# Shaping a minibinder against a DUF4911 domain-containing protein

The target, a DUF4911 domain-containing protein from a Deltaproteobacteria bacterium: MTNPATTASEASPPRLFVLDDDKPHDVFDVLGAIDGNGAIVRVRSPFLFEIGEELSIRIEQDGVSSDAIARVRAHIGPNDSRITELEISERTEPRAIEG

The starting design, an 89-residue minibinder: MTIEQLIARALRSGDLEVKRRALAEAIRQIIERISAVVPPLGRRAERQFGGMLEEPERFSEAEVNQAARMAINLYRPLVARGYIPAEPQ

Modelled complex:
């Protein structure tokens, strides 16, 4: 049978929130996993963001939280069913999610 | 008419002015409901759809159809996530 050395990880899917006035809003469906050094994330959102727009975001995964800047890099597909690519930068040090 | 009924009218009508009016009313109601609960998201919706509200005559039939699909794709997930209360009927 199979080789168990596949790159399986027990990471939960990440959650991304846009921050407006330090309040997190759940407006993204993340389509790919975000690792600690992920540079590009693909999401769906009910909102259209402009290419080049920079968003303050919060990333929650595996019981930790960090903040980052996401720059809207590209859109894939028509405006009514599109995937948005976010380029992540300036990620803060992870902190444990309290509670 | 509910927001979903207005969007359906915008998609199905063969009359461009009927399409524009139905869509504009749906968008207006969506923005009002979002803004009542989460004002920053209401402002994003205003930026996204403001041209259709302000200058609807500049939008072709194809652009109206696409905006109507975008409006329903905004409305339904926000209802599902609890940002907008569902409409009766």

The site centred on a nonpolar target loop made of Pro46, Phe47, Leu48 and Phe49, with Val27 and His25 nearby. Around it lay the target's acidic Asp20, Asp26, Asp29, Glu53 and Asp80. The binder faced this surface with helices 3 and 4 and their adjoining loops.

Every complex described here was modelled, so structures and binding outcomes alike were predictions, not measurements. Each variant was made from the best design so far, called the working design, and compared with it. Below, residues belong to the binder unless marked as the target's.

## Helices 3 and 4 around the nonpolar loop

The first variant changed Ala45 to Trp in helix 3 and Arg81 to Tyr in helix 4. Ala45 had grazed target Phe47, while Arg81 had made a salt bridge with target Asp29 and a hydrogen bond to the backbone of target Asp26. The variant underperformed badly in silico and had no reliable placement on the target. Crowding by tryptophan or loss of the positive charge could have been responsible.

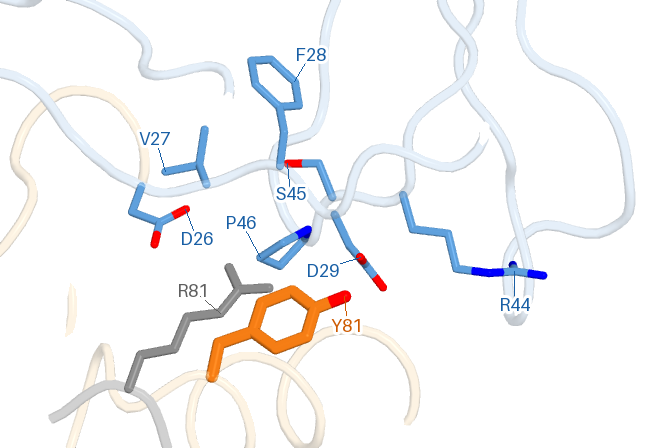
Arg81 to Tyr, with the old side chain in gray, the new one in orange, and target residues including Asp26 and Asp29 in blue. Dashes in these pictures mark polar contacts in a single prediction; some don't hold up in repeat predictions, and the text doesn't count them.

Leu41 to Thr came with Met70 to Val. Leu41, in helix 3, had rested against target His25, Val27 and Phe47, and Met70, in helix 4, against target Leu48, Asn79 and Asp80. In silico, this pair greatly underperformed the working design. No dependable complex emerged, perhaps because the shorter, β-branched side chains had less reach and suited a helix less well.

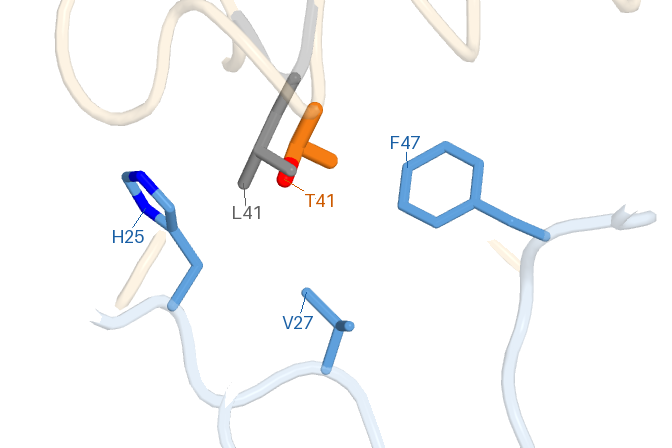
Leu41 to Thr beside target His25, Val27 and Phe47.

Leu41 to Lys was combined with Leu74 to Ala. Both leucines had touched target Phe47, and Leu74, in helix 4, had also met target Pro46. The combination underperformed by a wide margin, and its contacts were uncertain. A charge at one position and a smaller side chain at the other probably left the nonpolar patch poorly covered.

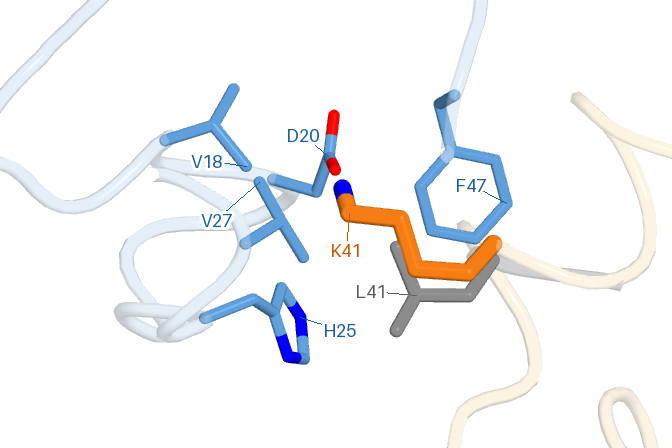
Leu41 to Lys, overlaid on the earlier design's pose, near target His25, Val27 and Phe47.

Another variant changed Gln48 to Ile and Met70 to Gln. Both old residues had touched target Leu48; Gln48, in helix 3, had also hydrogen-bonded to its backbone and leaned on target Phe47. This variant underperformed severely in silico, with no trustworthy arrangement. Isoleucine's side chain cannot form a hydrogen bond and glutamine is more polar than methionine, so either change might have hurt.

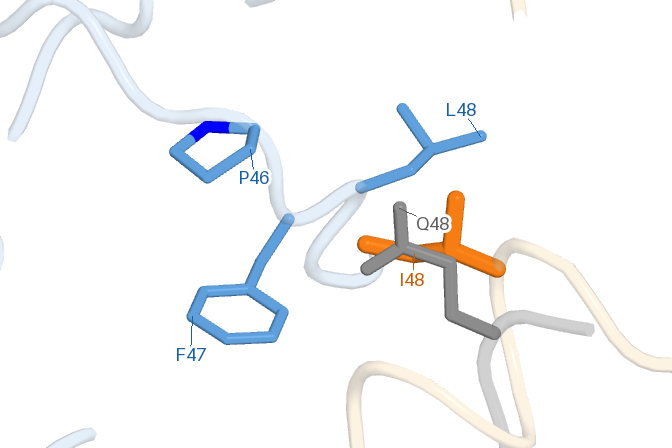
Gln48 to Ile next to target Pro46, Phe47 and Leu48.

In helix 4, Arg69 to Asn accompanied Arg81 to Tyr. Arg69 had lain against target Asp80, and Arg81 had engaged target Asp26 and Asp29. Together the changes underperformed heavily, leaving the binder's position unresolved. Removing two positive charges plausibly weakened the predicted attraction to this acidic surface.

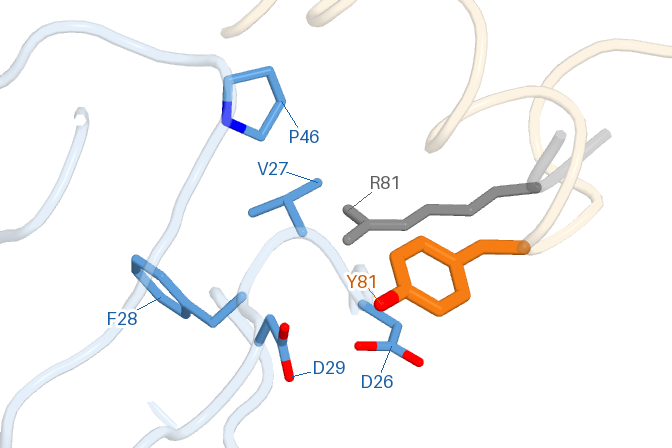
Arg81 to Tyr near target Asp26, Phe28 and Asp29.

Arg44 to Glu was paired with Tyr83 to Arg. Arg44, in helix 3, had lain across target Phe47 and Phe49 and formed a salt bridge with target Glu53; Tyr83, in a loop, had hydrogen-bonded to the backbone of target Asp26. The pair underperformed sharply in silico and gave no credible complex. Repulsion between Glu44 and target Glu53 was a reasonable explanation, though losing the tyrosine could also have mattered.

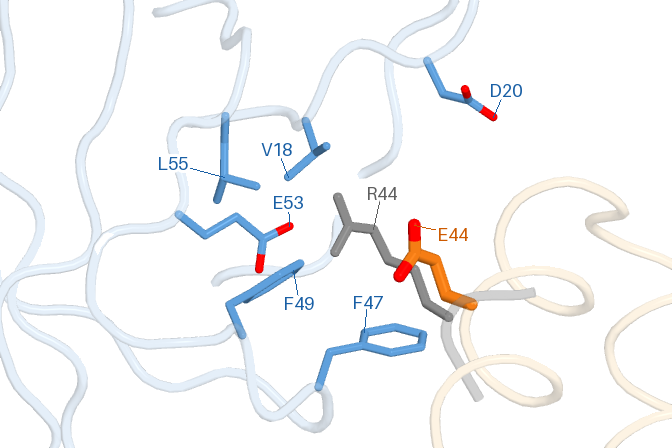
Arg44 to Glu with target Phe47, Phe49 and Glu53.

Leu41 to Lys was then made alone, at the contact with target His25, Val27 and Phe47. It underperformed, though less than when Leu74 to Ala had accompanied it. Its placement was again uncertain. The comparison suggested that lysine was a poor match for this largely nonpolar spot, and that Leu74 made a contribution of its own.

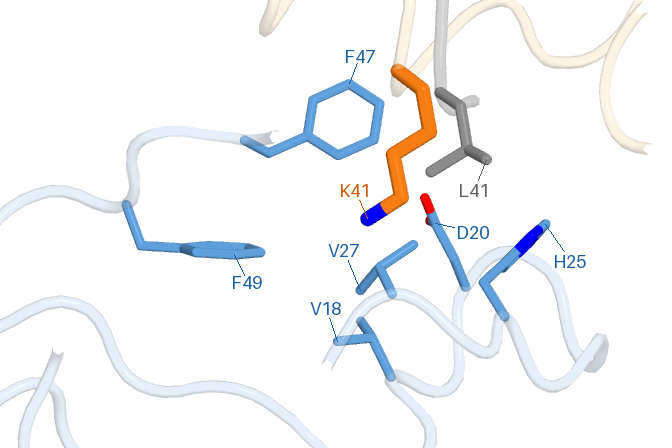
Leu41 to Lys among target His25, Val27, Phe47 and Phe49.

Two neighbours changed together, Arg44 to Leu and Ala45 to Trp. Arg44 had spanned target Phe47, Phe49 and Glu53, whereas Ala45 had hardly reached target Phe47. The variant underperformed greatly in silico, without a well-defined interface. Leucine could not supply the salt bridge, and tryptophan may have been too bulky.

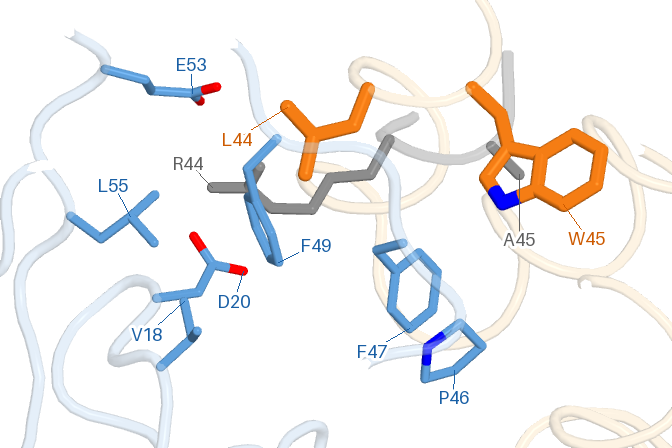
Arg44 to Leu and Ala45 to Trp near target Phe47, Phe49 and Glu53.

Arg69 to Met and Leu78 to His altered helix 4 where it had touched target Asp80 and Phe47, respectively. This design underperformed by a large margin, and its contacts could not be assigned. It may have suffered from losing a charge near the aspartate, from setting a polar ring against the phenylalanine, or from both.

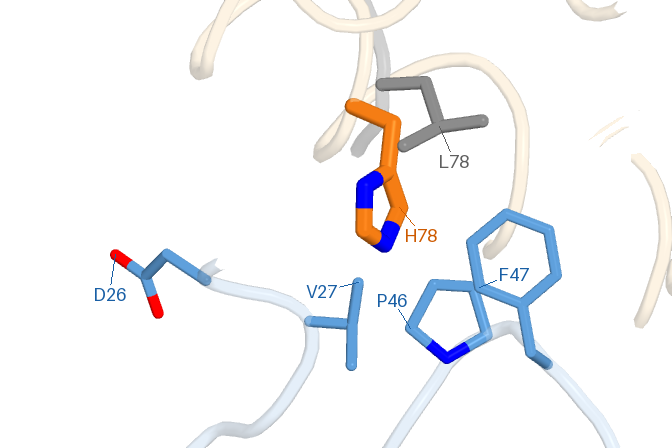
Leu78 to His beside target Val27, Pro46 and Phe47.

Gln48 to Arg came with Arg81 to Lys. The old residues had hydrogen-bonded to the target backbone at Leu48 and Asp26, respectively, and Arg81 had paired with target Asp29. In silico the variant underperformed badly, with no reliable binding geometry. Net charge had become more positive, so side-chain shape and hydrogen bonding seemed to matter beyond simple attraction to an acidic site.

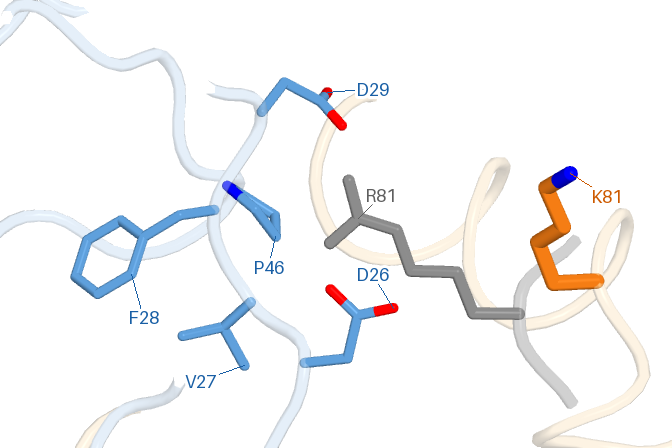
Arg81 to Lys, superimposed on the earlier design's pose, with target Asp26 and Asp29.

Leu78 to Val was a single change at a contact with target Phe47. It underperformed the working design, and the model left the binder's position in doubt. Valine kept the nonpolar character, which suggested that leucine's reach or its preference for helices also counted.

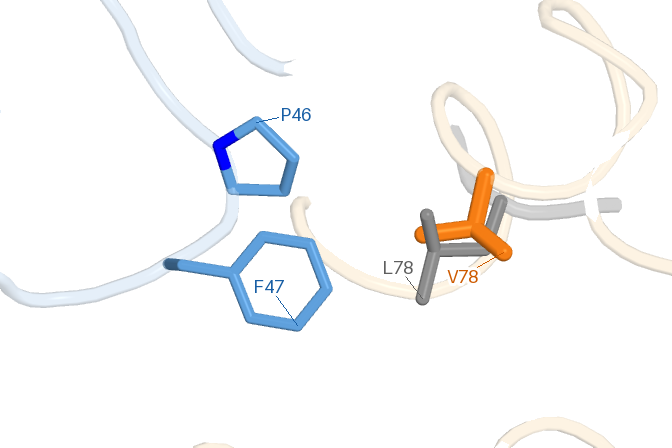
Leu78 to Val next to target Pro46 and Phe47.

Gln48 to Leu and Arg81 to Asn revisited the contacts with target Phe47 and Leu48 and with target Asp26 and Asp29. The result underperformed severely in silico and yielded no convincing complex. Likely costs were the backbone hydrogen bond from position 48 and the salt bridge from position 81. The starting sequence remained the working design.

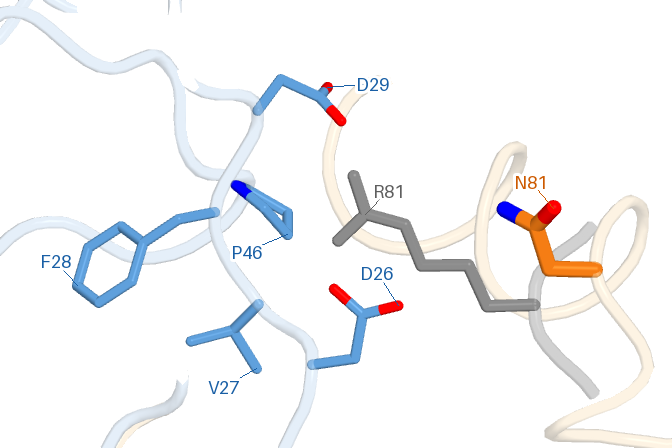
Arg81 to Asn, placed on the earlier design's pose, near target Asp26 and Asp29.

## The rim of the interface

Asn65 to Asp changed a helix 4 residue that had no persistent contact with the target. The variant outperformed the working design in silico and replaced it. Asp65 made no lasting contact either, so the interface did not explain the gain.

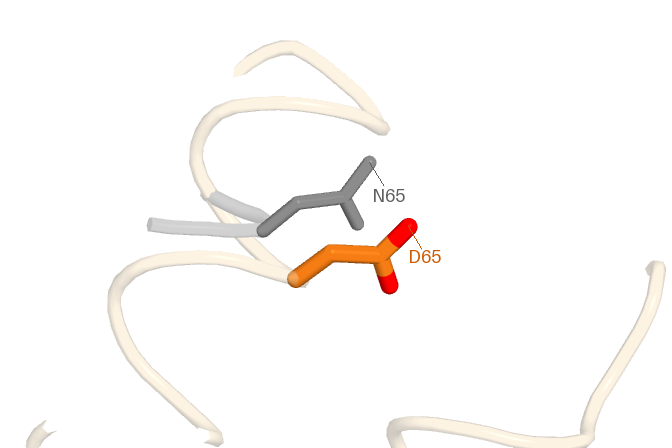
Asn65 to Asp, with no target residue close enough to be drawn.

Pro40 to Ser, in helix 3, was combined with Pro77 to Val, in helix 4. In the working design, Pro40 had rested on target Asp20 and Pro77 had only brushed target Pro46. The pair outperformed that design, and both changes were carried forward. Ser40 added a hydrogen bond to target Asp20, and Val77 settled against target Pro46. Elsewhere, Gln66 gained a hydrogen bond to target Asp80 and Arg81 a salt bridge with target Asp26, while Asn73 lost its bond to the backbone of target Asp80 and Tyr83 its packing against target Asp26. The new contacts or more regular helices without proline might have helped, but neither change could be credited alone.

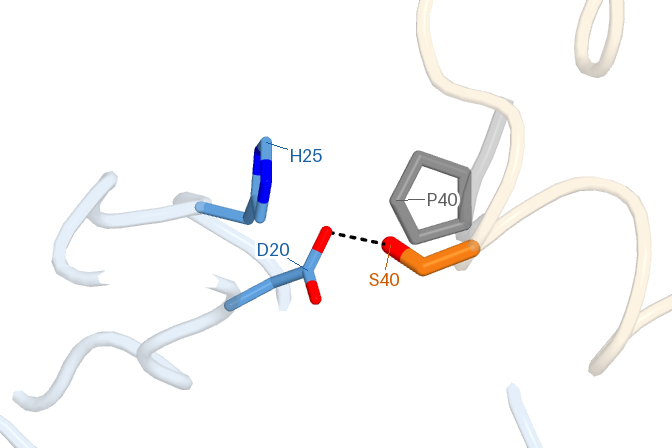
Pro40 to Ser beside target Asp20 and His25.

## Helix 3 and the contacts with target Asp80

Ala45 to Met lengthened a side chain that had skimmed target Phe47. This single change underperformed greatly in silico. Met45 still made only glancing contact with that ring, while Gln66 lost its hydrogen bond to target Asp80 and Met70 its contact with target Leu48. The added bulk may have shifted the binder, a reading consistent with both Trp45 variants.

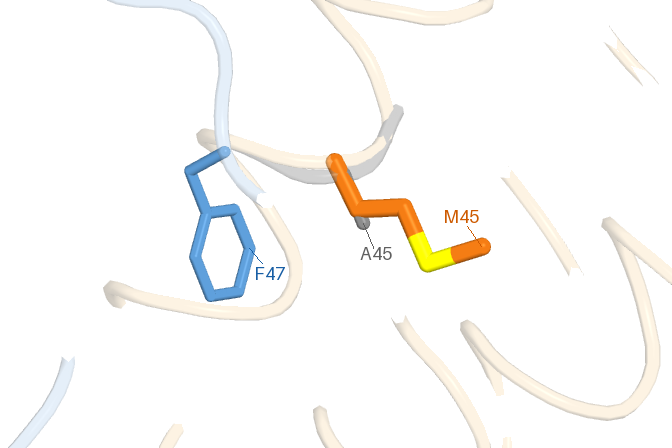
Ala45 to Met near target Phe47.

Leu41 to Val came with Gln66 to Arg. Leu41 had covered target His25, Val27 and Phe47, and Gln66, in helix 4, had touched and hydrogen-bonded to target Asp80. The variant underperformed heavily. Val41 no longer reached target Val27, Arg66 touched target Asp80 without the hydrogen bond, and Leu78 lost contact with target Phe47. Looser nonpolar packing and the missing bond were both plausible causes.

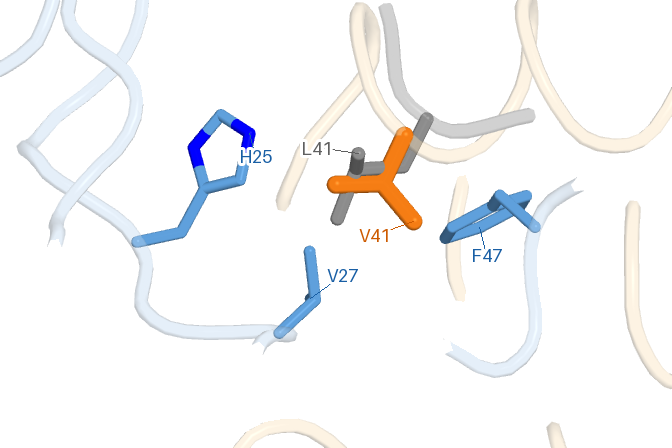
Leu41 to Val with target His25, Val27 and Phe47.

Gln48 to Phe was paired with Arg69 to Asn. By this stage Gln48 had hydrogen-bonded to the backbone of target Pro46 and Leu48, and Arg69 had formed a salt bridge with target Asp80. In silico, the pair underperformed by a wide margin. Phe48 merely lay against target Leu48, and Asn69 scarcely reached target Asp80. Arg44 gained a bond to the backbone of target Leu48, but Met70 lost contact with that residue and Gln66 lost its bond to target Asp80. The lost polar links probably outweighed anything the aromatic ring offered.

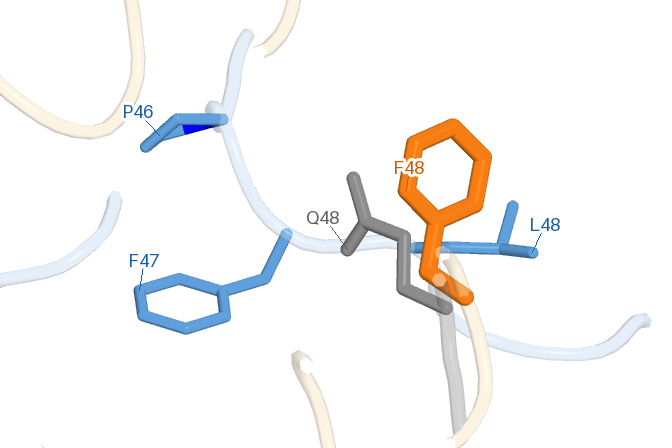
Gln48 to Phe against target Pro46, Phe47 and Leu48.

## The target segment from His25 to Asp29

Val38 to Ile, in a loop, accompanied Val77 to Phe. The valines had touched target His25 and Pro46, respectively. This variant outperformed the working design in silico, and both changes were kept. Ile38 stayed on target His25, while Phe77 spread across target Asp26, Val27 and Pro46. Arg44, Asn73 and Arg81 gained hydrogen bonds to the target backbone at Leu48, Asp80 and Phe28, respectively. Arg81 gave up its bond to the backbone of target Asp26, and Tyr83 its contact with target His25. The ring's broader coverage offered a likely explanation, although Ile38 may have contributed.

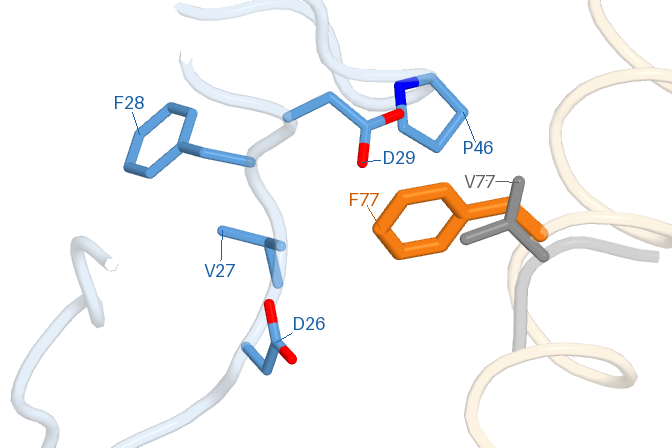
Val77 to Phe among target Asp26, Val27 and Pro46.

Arg69 to Ala was combined with Arg81 to Lys. Arg69 had paired with target Asp80; Arg81 had paired with target Asp26 and Asp29 and bonded to the backbone of target Phe28. The variant underperformed in silico and was not kept. Ala69 touched target Asp80 without a salt bridge, and Lys81 retained its salt bridges but not the backbone bond. Gln66 shifted from target Asp80 to target Asn79, Asn73 lost its backbone bond, and Tyr83 gained packing on target Asp26. The cost could have come from disruption around target Asp80 or from lysine's more limited hydrogen bonding.

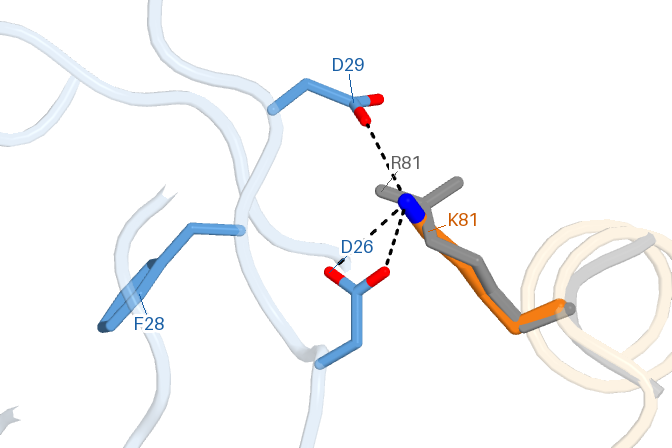
Arg81 to Lys beside target Asp26, Phe28 and Asp29.

## The whole interface

The best design overall carried Val38 to Ile, Pro40 to Ser, Asn65 to Asp and Pro77 to Phe, the last by way of valine. It far outperformed the starting design in silico, and its interface was predicted with confidence.

Its sequence: MTIEQLIARALRSGDLEVKRRALAEAIRQIIERISAVIPSLGRRAERQFGGMLEEPERFSEAEVDQAARMAINLYRFLVARGYIPAEPQ

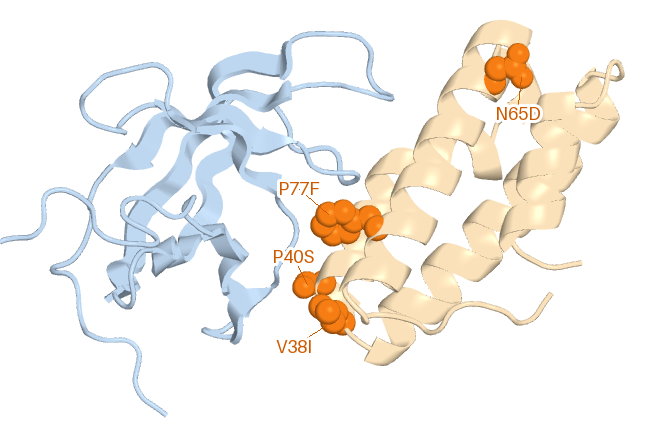
The final complex, with the target in pale blue, the binder in pale orange and the side chains that differ from the start as orange spheres.

The predictions favored nonpolar cover over target Val27, Pro46 and Phe47, supplied by leucines at binder positions 41, 74 and 78 and phenylalanine at 77. Ile38 lay against target His25, and Met70 against target Asn79 and Asp80. Around this core they favored well-placed polar groups: Gln48 for the target loop's backbone, Ser40 for target Asp20, Arg44 for target Glu53, Arg81 for target Asp26 and Asp29, and Gln66, Arg69 and Asn73 for target Asp80. Aspartate was preferred to asparagine at binder position 65, for no reason visible in the contacts.

The clearest things to avoid, each isolated by a single change, were lysine at binder position 41, the bulk of methionine at 45 and the shorter valine at 78. With less certainty, because the changes came in pairs, the predictions also argued against shortening Leu41 or Leu74 and against replacing Gln48, Met70 or the interface arginines.